Side-chain swaps in an antibody against LytR

An asparagine in a loop of the target, the sensory transduction protein LytR from Eubacteriales, was the most distinctive residue of this site: the starting antibody Fv hydrogen-bonded to both its side chain and its backbone. All structures here were computed, and every statement about better or worse binding came from a prediction, not an experiment.

Target sequence: MRKLAVQINNNYAFINPQNIILITRKDRKSVIYSVSKTYSVNESLGRLEQLLDNVSFFRCHKGYIVNVEMVAEFTPYGNKTYLVTLMNTNETALITIDKAKEFRQKYCLE

Starting design: VH: EVQLQQSGAELVKPGASVKLSCTASGFIFTNYVMHWVKQRPEQGLEWIGRIQPKYGLTKYDPKFQGKATITADTSSNSAYLQLSSLTSEDTAVYYCSRSVNYATIDYWGQGTLVTVSA VL: DIQMTQSPSSLSASLGGKVTITCKASQDISIHLAWYQHKPGKGPRLLIHYAKILGPGIPSRFSGSGSGRDYSFSISNLEPEDIATYYCLQSKDLLTFGGGTKLEIK

Co-folded model of the target and the binder:
């Protein structure tokens, strides 16, 4: 499995994508939540989206990329959005109604 | 049917150790986080800690570090709570429970009474 | 450490009535709040998670609300089966239970 290379300040870290749960933005940095560790990296969500495969990772919201295998539940939460709960973390994401339909069409047995 | 079957009541002496078990059935054990929760007589619930069996990762409430050790065995779909250096304050019912994430505990075992008595 | 202050510690109400229980967190827990029912001899039962979302199979006479540090839980149309102790649980950072509320029906 190819590793994700990211820049943390002036250094590089190499992350196994299988361990990534979700990626979001915080304080002008992308925050990668993995099973055991959290990374605050220089790359944008858009750049990380390009680097990650689009079968295993899904840009579910302008502010979130999720590992599809870690998605547990979509719950109605706000106006035209769902709360996304994820395995092995207390972190959550958001998904728009249109992206939730896309997710179901691409990844779910229906 | 989801079940969390806990081991039977324990009567133990101060200073000893005890190991409680919780065996899961009706779900894929490695997809869930397992928790242990303490309830002293006529008192509320206290979270002890959790284990992610797939990864072997644990987390404890600071009050239980050094007291509690949580382990899991994926071949037997079981989680364990070991309590060391027992005192009367360890007399309680101990629950195992599960969640798919760290937040939503949706199933609980029946509880195991541990009595610490000289 | 996030501390949870649950009120009241006990209450008594009539069948068919409504009760409200509150929990206050020592810091913002961003809706990471659940409510549990606990009866003697059984493990607790999930009623509500993420402050307001009903658990599976939970009737709508149970409800929850709140955000930030302040959360409340209500039972309407009280039934005899509702005699129990109720707990809130924060899951923002580690897990912390409220002190519990013992409900009796007179």
């Amino acid at each position: 499995m190819r590793k994700l290379a990211v820049q943390i300040n002036n250094n590089y870290a190499f992350i196994n994508p299988q361990n990534i749960i979700l990626i979001t933005r915080k304080d002008r940095k992308s925050v990668i939540y993995s099973v055991s560790k959290t990374y605050s990296v220089n790359e944008s969500l858009g750049r990380l989206e390009q680097l990650l495969d689009n079968v295993s990772f899904f840009r579910c919201h302008k502010g979130y990329i999720v590992n599809v295998e870690m998605v547990a539940e979509f719950t109605p939460y706000g106006n035209k959005t769902y709360l996304v709960t994820l395995m092995n973390t207390n972190e959550t994401a958001l998904i728009t109604i249109d992206k939730a339909k896309e997710f179901r069409q691409k990844y779910c047995l229906e | 049917e989801v079940q969390l079957q806990q081991s039977g009541a324990e009567l133990v002496k101060p200073g000893a150790s005890v190991k409680l078990s919780c065996t899961a059935s009706g779900f894929i054990f490695t997809n869930y986080v397992m928790h242990w929760v303490k309830q002293r007589p006529e008192q509320g619930l206290e979270w002890i800690g959790r284990i992610q069996p797939k990864y072997g990762l644990t987390k404890y409430d600071p009050k239980f570090q050094g007291k509690a050790t949580i382990t899991a065995d994926t071949s037997s779909n079981s989680a364990y709570l070991q309590l060391s250096s027992l005192t009367s304050e360890d007399t309680a019912v101990y629950y195992c429970s599960r969640s798919v994430n760290y937040a939503t505990i949706d199933y609980w075992g029946q509880g195991t009474l541990v009595t610490v008595s000289a | 450490d996030i501390q949870m202050t649950q009120s009241p510690s006990s209450l008594s109400a009539s069948l068919g009535g409504k009760v409200t229980i509150t929990c206050k967190a020592s810091q913002d827990i961003s809706i990471h709040l659940a409510w549990y029912q606990h009866k003697p001899g059984k493990g607790p039962r999930l009623l509500i998670h993420y402050a307001k979302i009903l658990g599976p199979g939970i009737p709508s006479r149970f409800s929850g609300s709140g955000s930030g540090r302040d959360y409340s839980f209500s039972i309407s149309n009280l039934e005899p089966e509702d005699i129990a102790t109720y707990y809130c649980l924060q899951s923002k950072d580690l897990l912390t239970f409220g002190g519990g509320t013992k409900l009796e029906i007179k």

H: and L: mark the antibody's heavy and light chains, unprefixed residues belong to the target, and numbering runs sequentially along each chain. The asparagine was N88, in the loop from M87 to N90. CDR-H3 ran along this loop, CDR-H2 covered V35 and S36, and the light chain reached N90 and a strand surface including T75, Y77 and L83. Each step was made on the working design, the best so far, and compared with it.

Step 1. H:Y102L, in CDR-H3, ranked far higher. The tyrosine had lain against N88, T89 and N90, pairing backbones with T89 and hydrogen-bonding to the N88 backbone. Leucine kept the packing and the pairing but could not make that side-chain bond. The light chain also lost two kinds of contact: hydrogen bonding from L:H32 and L:K92 to N90, and packing of L:Y50 on T85. These losses did not explain the gain, though a smaller side chain may have fitted the loop more easily. The swap was carried forward.

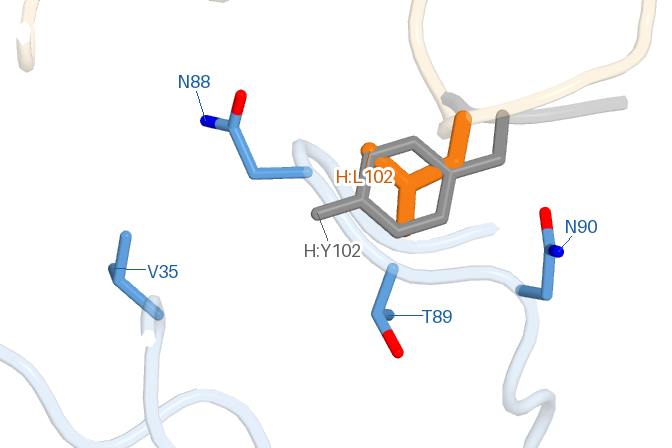
H:Y102L near N88, T89 and N90, with the old side chain in gray, the new one in orange and target residues in blue. Here and below, any dashes link polar atoms that lie close in one sampled model; the description keeps to bonds found in a majority of the models.

Step 2. With H:Q52R/L:I53K, predicted binding was much weaker. H:Q52 in CDR-H2 had hydrogen-bonded to N88, and L:I53 in CDR-L2 had rested on T75. The altered antibody could not be placed reliably on the target, so its contacts were unknown. Long, positive side chains may have suited these neutral partners poorly, but either swap could have been responsible. Both were dropped.

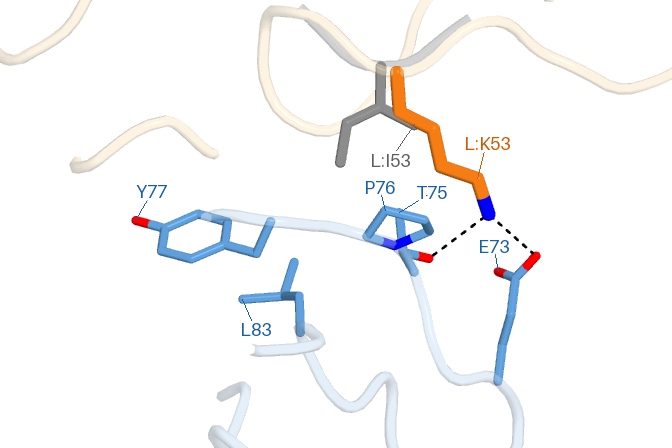
L:I53K with target residues T75, P76 and Y77.

Step 3. H:N31R/H:V100I was favored by the calculation. In CDR-H1, the asparagine had only grazed M87, whereas arginine packed against it. In CDR-H3, isoleucine kept valine's contact with A72 and its backbone bond to N88, and also reached M87. Methionine's greasy side chain suits both an extra methyl group and the hydrocarbon stem of arginine, so better coverage of M87 was a plausible cause. Neither swap was tested alone, and both joined the working design.

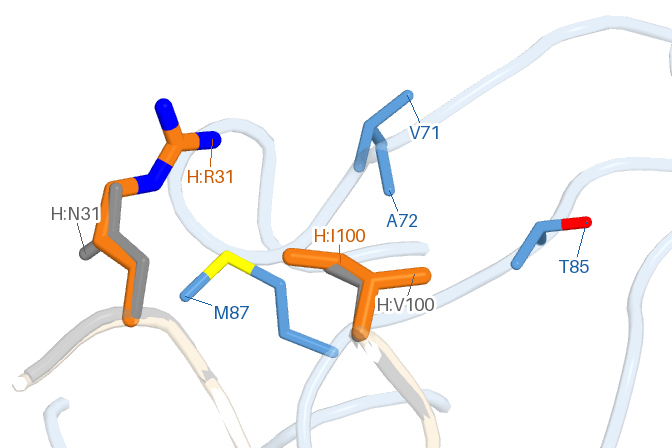
H:V100I and H:N31R beside A72 and M87.

Step 4. L:L94G was predicted to be tolerated, leaving the ranking about the same. Neither leucine nor glycine at this CDR-L3 position held a steady contact with the target, which probably explained the indifference. The working design kept leucine.

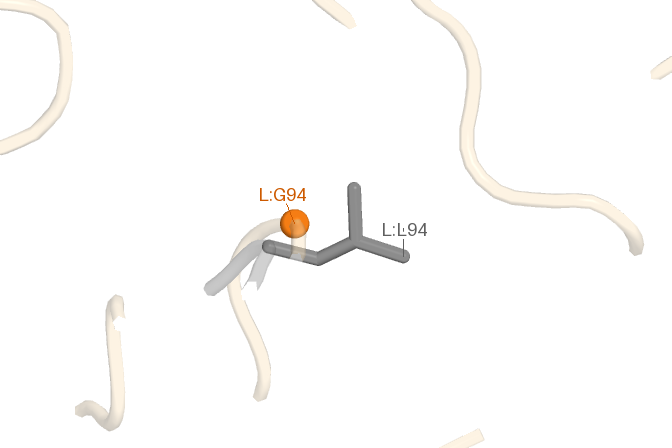
L:L94G, with no target residue close enough to be drawn.

Step 5. Predicted binding hardly changed with H:L102G. Glycine gave up leucine's packing along N88 to N90 and its backbone bond with T89. However, the neighboring H:N101 formed backbone bonds with T89 and N90. Glycine's flexibility may have let CDR-H3 grip the same loop in another way. With no gain, the swap was not kept.

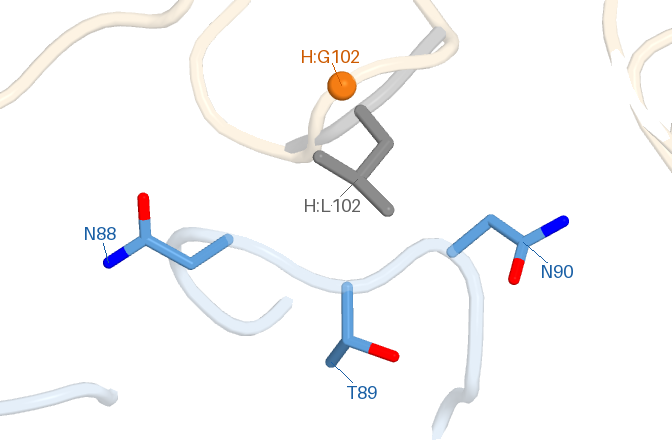
H:L102G at the target loop of N88, T89 and N90.

Step 6. The calculation strongly disfavored H:Y55R in CDR-H2. Arginine still packed on V35, as tyrosine had, but nearby H:Q52 lost its hydrogen bond to N88 and merely rested against it. A flat ring probably covered the nonpolar valine better than a flexible, charged chain, and may have helped position H:Q52. Tyrosine stayed.

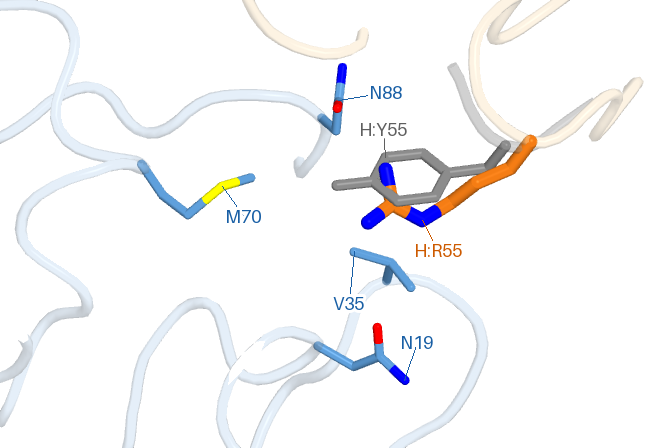
H:Y55R with V35 and N88 among the surrounding target residues.

Step 7. H:L102W/L:L54S ranked lower. Tryptophan kept leucine's contacts and restored the bond to the N88 backbone that tyrosine had made. L:K92 regained its backbone bond to N90, and H:Q52 packed on N88. L:54, in CDR-L2, had no steady target contact before or after. Together with step 1, this suggested that a large ring at H:102 cost more than its hydrogen bond returned, although L:L54S could have contributed indirectly. Neither was kept.

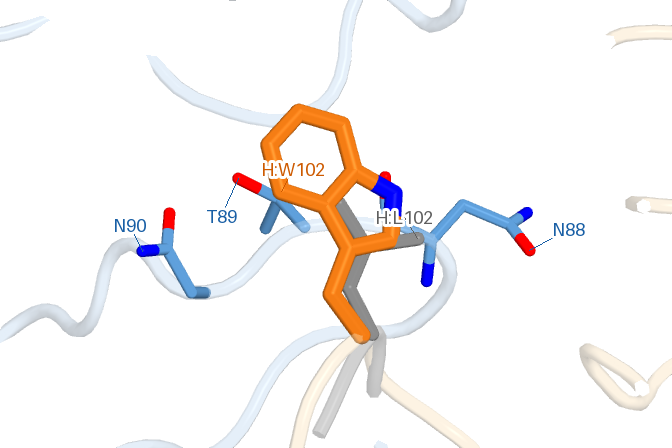
H:L102W alongside N88, T89 and N90.

Step 8. L:Y50K/L:S91R was predicted to be highly damaging. The CDR-L2 tyrosine had covered L83 and T92, which lysine only brushed. The CDR-L3 serine had bonded to N90 through its backbone, while arginine scarcely reached that residue. H:L102 also lost its pairing with T89, and L:I31 and L:I53 came away from Y77 and T75. The two long, charged side chains seemed to have loosened the interface broadly, though their effects could not be separated. Both were discarded.

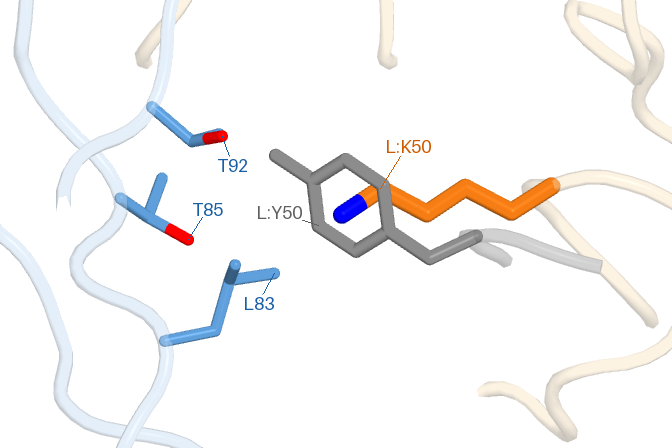
L:Y50K facing L83, T85 and T92.

Step 9. H:I100Q/L:K52F gave weaker predicted binding. Glutamine preserved the backbone bond with N88 but lost isoleucine's packing on A72 and M87, as might be expected of a polar amide on a nonpolar patch. In CDR-L2, phenylalanine packed on Y77, which lysine had only skimmed, yet L:I31 lost its own contact there. L:Y50 gained contact with T85. Uncovering A72 and M87 was a likely cost, but it was not isolated. The working design was unchanged.

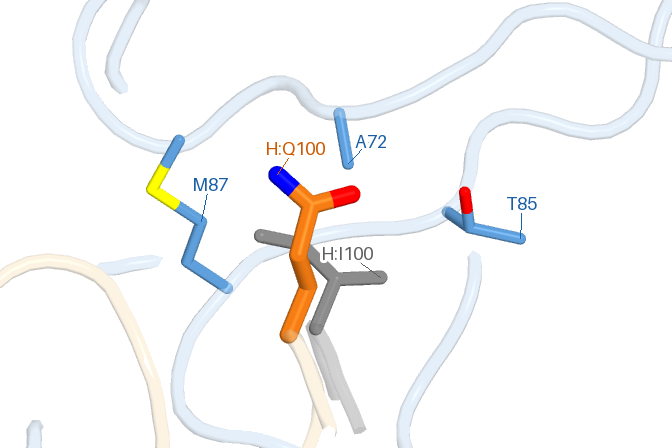
H:I100Q near A72, T85 and M87.

Step 10. H:L102D ranked far lower. Aspartate lost leucine's packing and the backbone pairing with T89, retaining only a faint touch on N90. New bonds from H:N101 to the L86 backbone and from L:H32 to the N90 backbone, and packing of L:Y50 on T85, did not compensate. Since glycine had been tolerated, lost packing alone was an unlikely cause. More probably, a carboxylate was costly beside a loop with no positive side chain to balance it. Leucine remained.

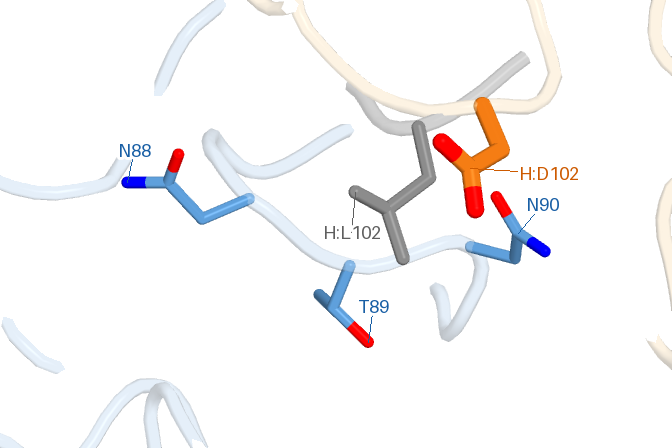
H:L102D next to N88, T89 and N90.

Step 11. H:L102A ranked about level with the working design. Alanine no longer packed on N88 or N90, but it still touched T89 and paired with its backbone. Like glycine, it suggested that leucine's wider packing was dispensable, and that step 1 had gained mainly by removing tyrosine. Alanine was not adopted.

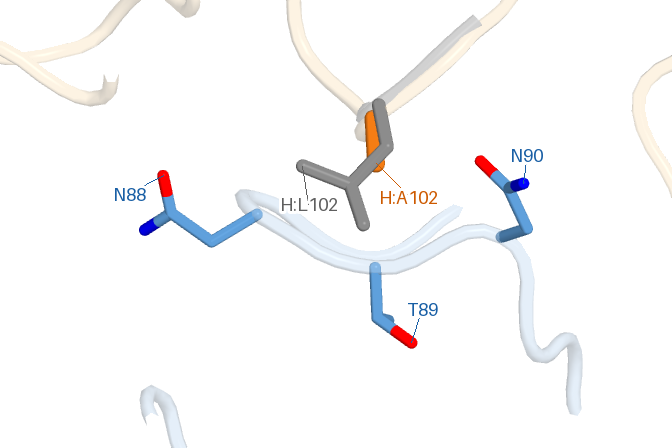
H:L102A with target residues N88, T89 and N90.

Step 12. Predicted binding fell sharply with H:L57N. This CDR-H2 leucine had packed on V35 and S36, whereas asparagine made only glancing contact with V35. Across the interface, L:I31 also lost Y77. The two side chains are similar in size, so the result pointed to a need for nonpolar surface against V35. The swap was set aside.

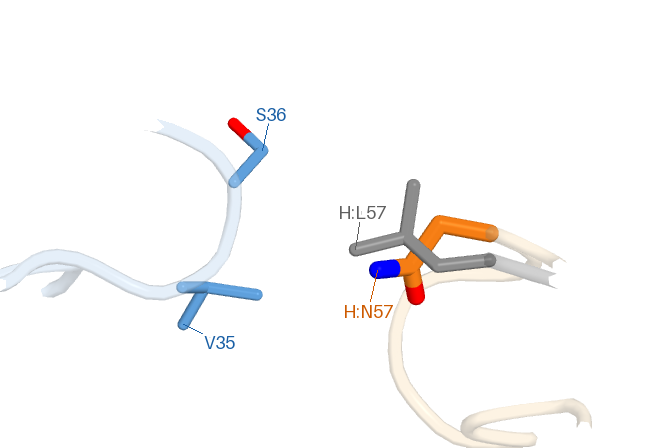
H:L57N opposite V35 and S36.

Step 13. L:A51V, in CDR-L2, was predicted to be advantageous. Alanine had made no steady contact, and valine itself only brushed Y77. The larger changes were around it: L:Y50 now packed on Y77 and hydrogen-bonded to it through its own backbone, while L:I31 reached L83. The branched side chain probably helped by settling its neighbors against the target's strands. It entered the working design.

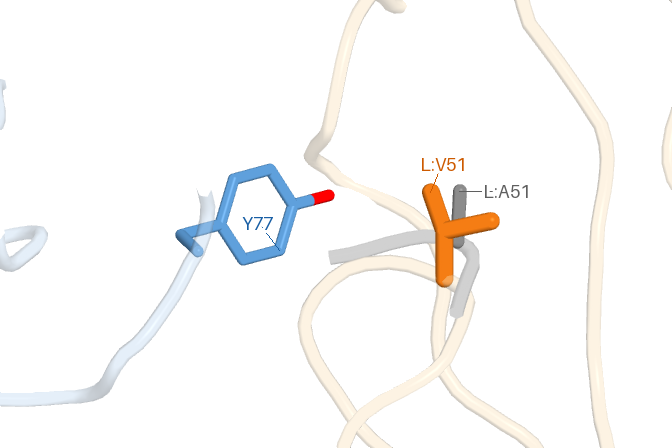
L:A51V close to Y77.

Step 14. H:I100F/H:L102T was strongly disfavored by the calculation. Phenylalanine kept isoleucine's contacts and added L86. Threonine kept leucine's contacts with N88 and T89 and added a bond to the N90 backbone. Meanwhile, L:Y50 traded its hydrogen bond to T85 for simple packing. The contacts did not account for so large a drop. Crowding by the ring or a poorly placed polar group was possible, and neither swap was retained.

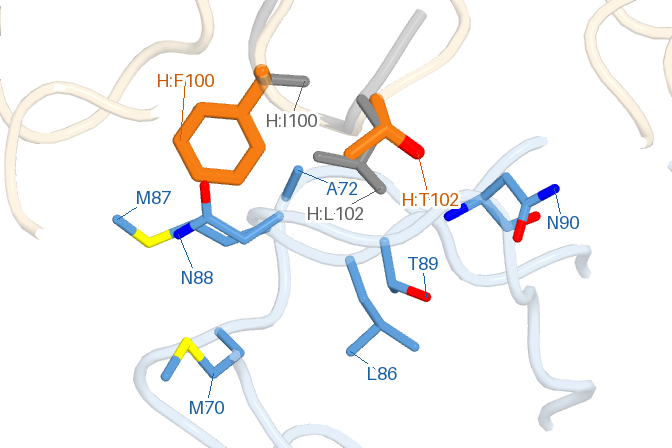
H:I100F and H:L102T beside A72, L86, M87 and the adjoining N88 to N90.

Step 15. L:I31L/L:I53E ranked much lower. In CDR-L1, isoleucine had packed on Y77 and L83, but leucine held no steady contact, despite being its isomer. L:I53 had covered T75 and Y77, while glutamate only grazed T75. L:Y50 lost its hold on Y77, and H:L102 its pairing with T89. Altered branching, added charge or both may have unseated the light chain. Both swaps were dropped.

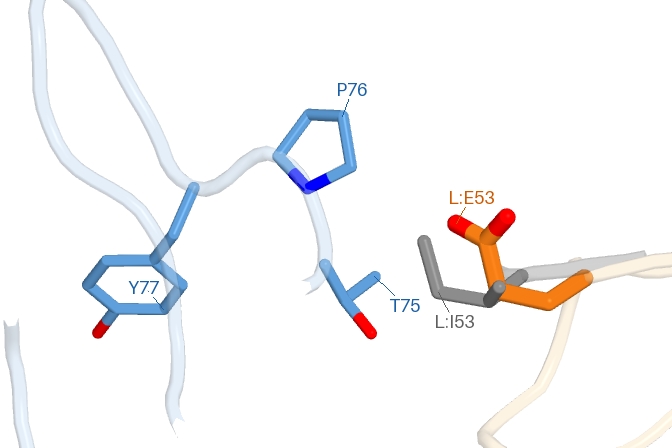
L:I53E near T75, P76 and Y77.

The best design was the one from step 13, carrying H:N31R/H:V100I/H:Y102L/L:A51V. It ranked far higher than the start, and its interface was predicted with confidence.

Final design: VH: EVQLQQSGAELVKPGASVKLSCTASGFIFTRYVMHWVKQRPEQGLEWIGRIQPKYGLTKYDPKFQGKATITADTSSNSAYLQLSSLTSEDTAVYYCSRSINLATIDYWGQGTLVTVSA VL: DIQMTQSPSSLSASLGGKVTITCKASQDISIHLAWYQHKPGKGPRLLIHYVKILGPGIPSRFSGSGSGRDYSFSISNLEPEDIATYYCLQSKDLLTFGGGTKLEIK

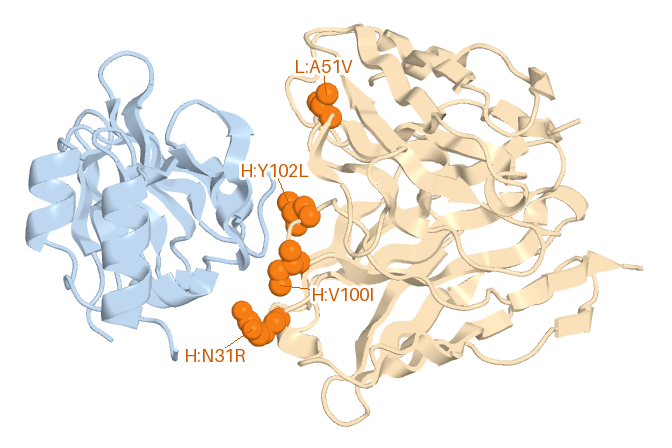
The whole final complex, with the target in pale blue, the binder in pale orange and side chains that differ from the start as orange spheres.

Along the N88 loop, the predictions favored backbone pairing from CDR-H3, with H:Q52 hydrogen-bonding to N88 and the L:S91 backbone to N90. At H:102 they favored a small or medium nonpolar residue: leucine, alanine and glycine were comparable, while tyrosine, aspartate and the pairs containing tryptophan or threonine ranked lower.

Around that loop, the predictions favored nonpolar coverage of three patches. A72 and M87 were best served by isoleucine at H:100 together with arginine at H:31. V35 called for the ring of H:Y55 and the aliphatic H:L57. The surface around T75, Y77 and L83 suited L:Y50, isoleucines at L:31 and L:53, and a supporting valine at L:51, although only the valine was tested alone. The calculations argued against putting charged or strongly polar side chains in place of these nonpolar ones, and against assuming that an added hydrogen bond or a larger ring would strengthen predicted binding.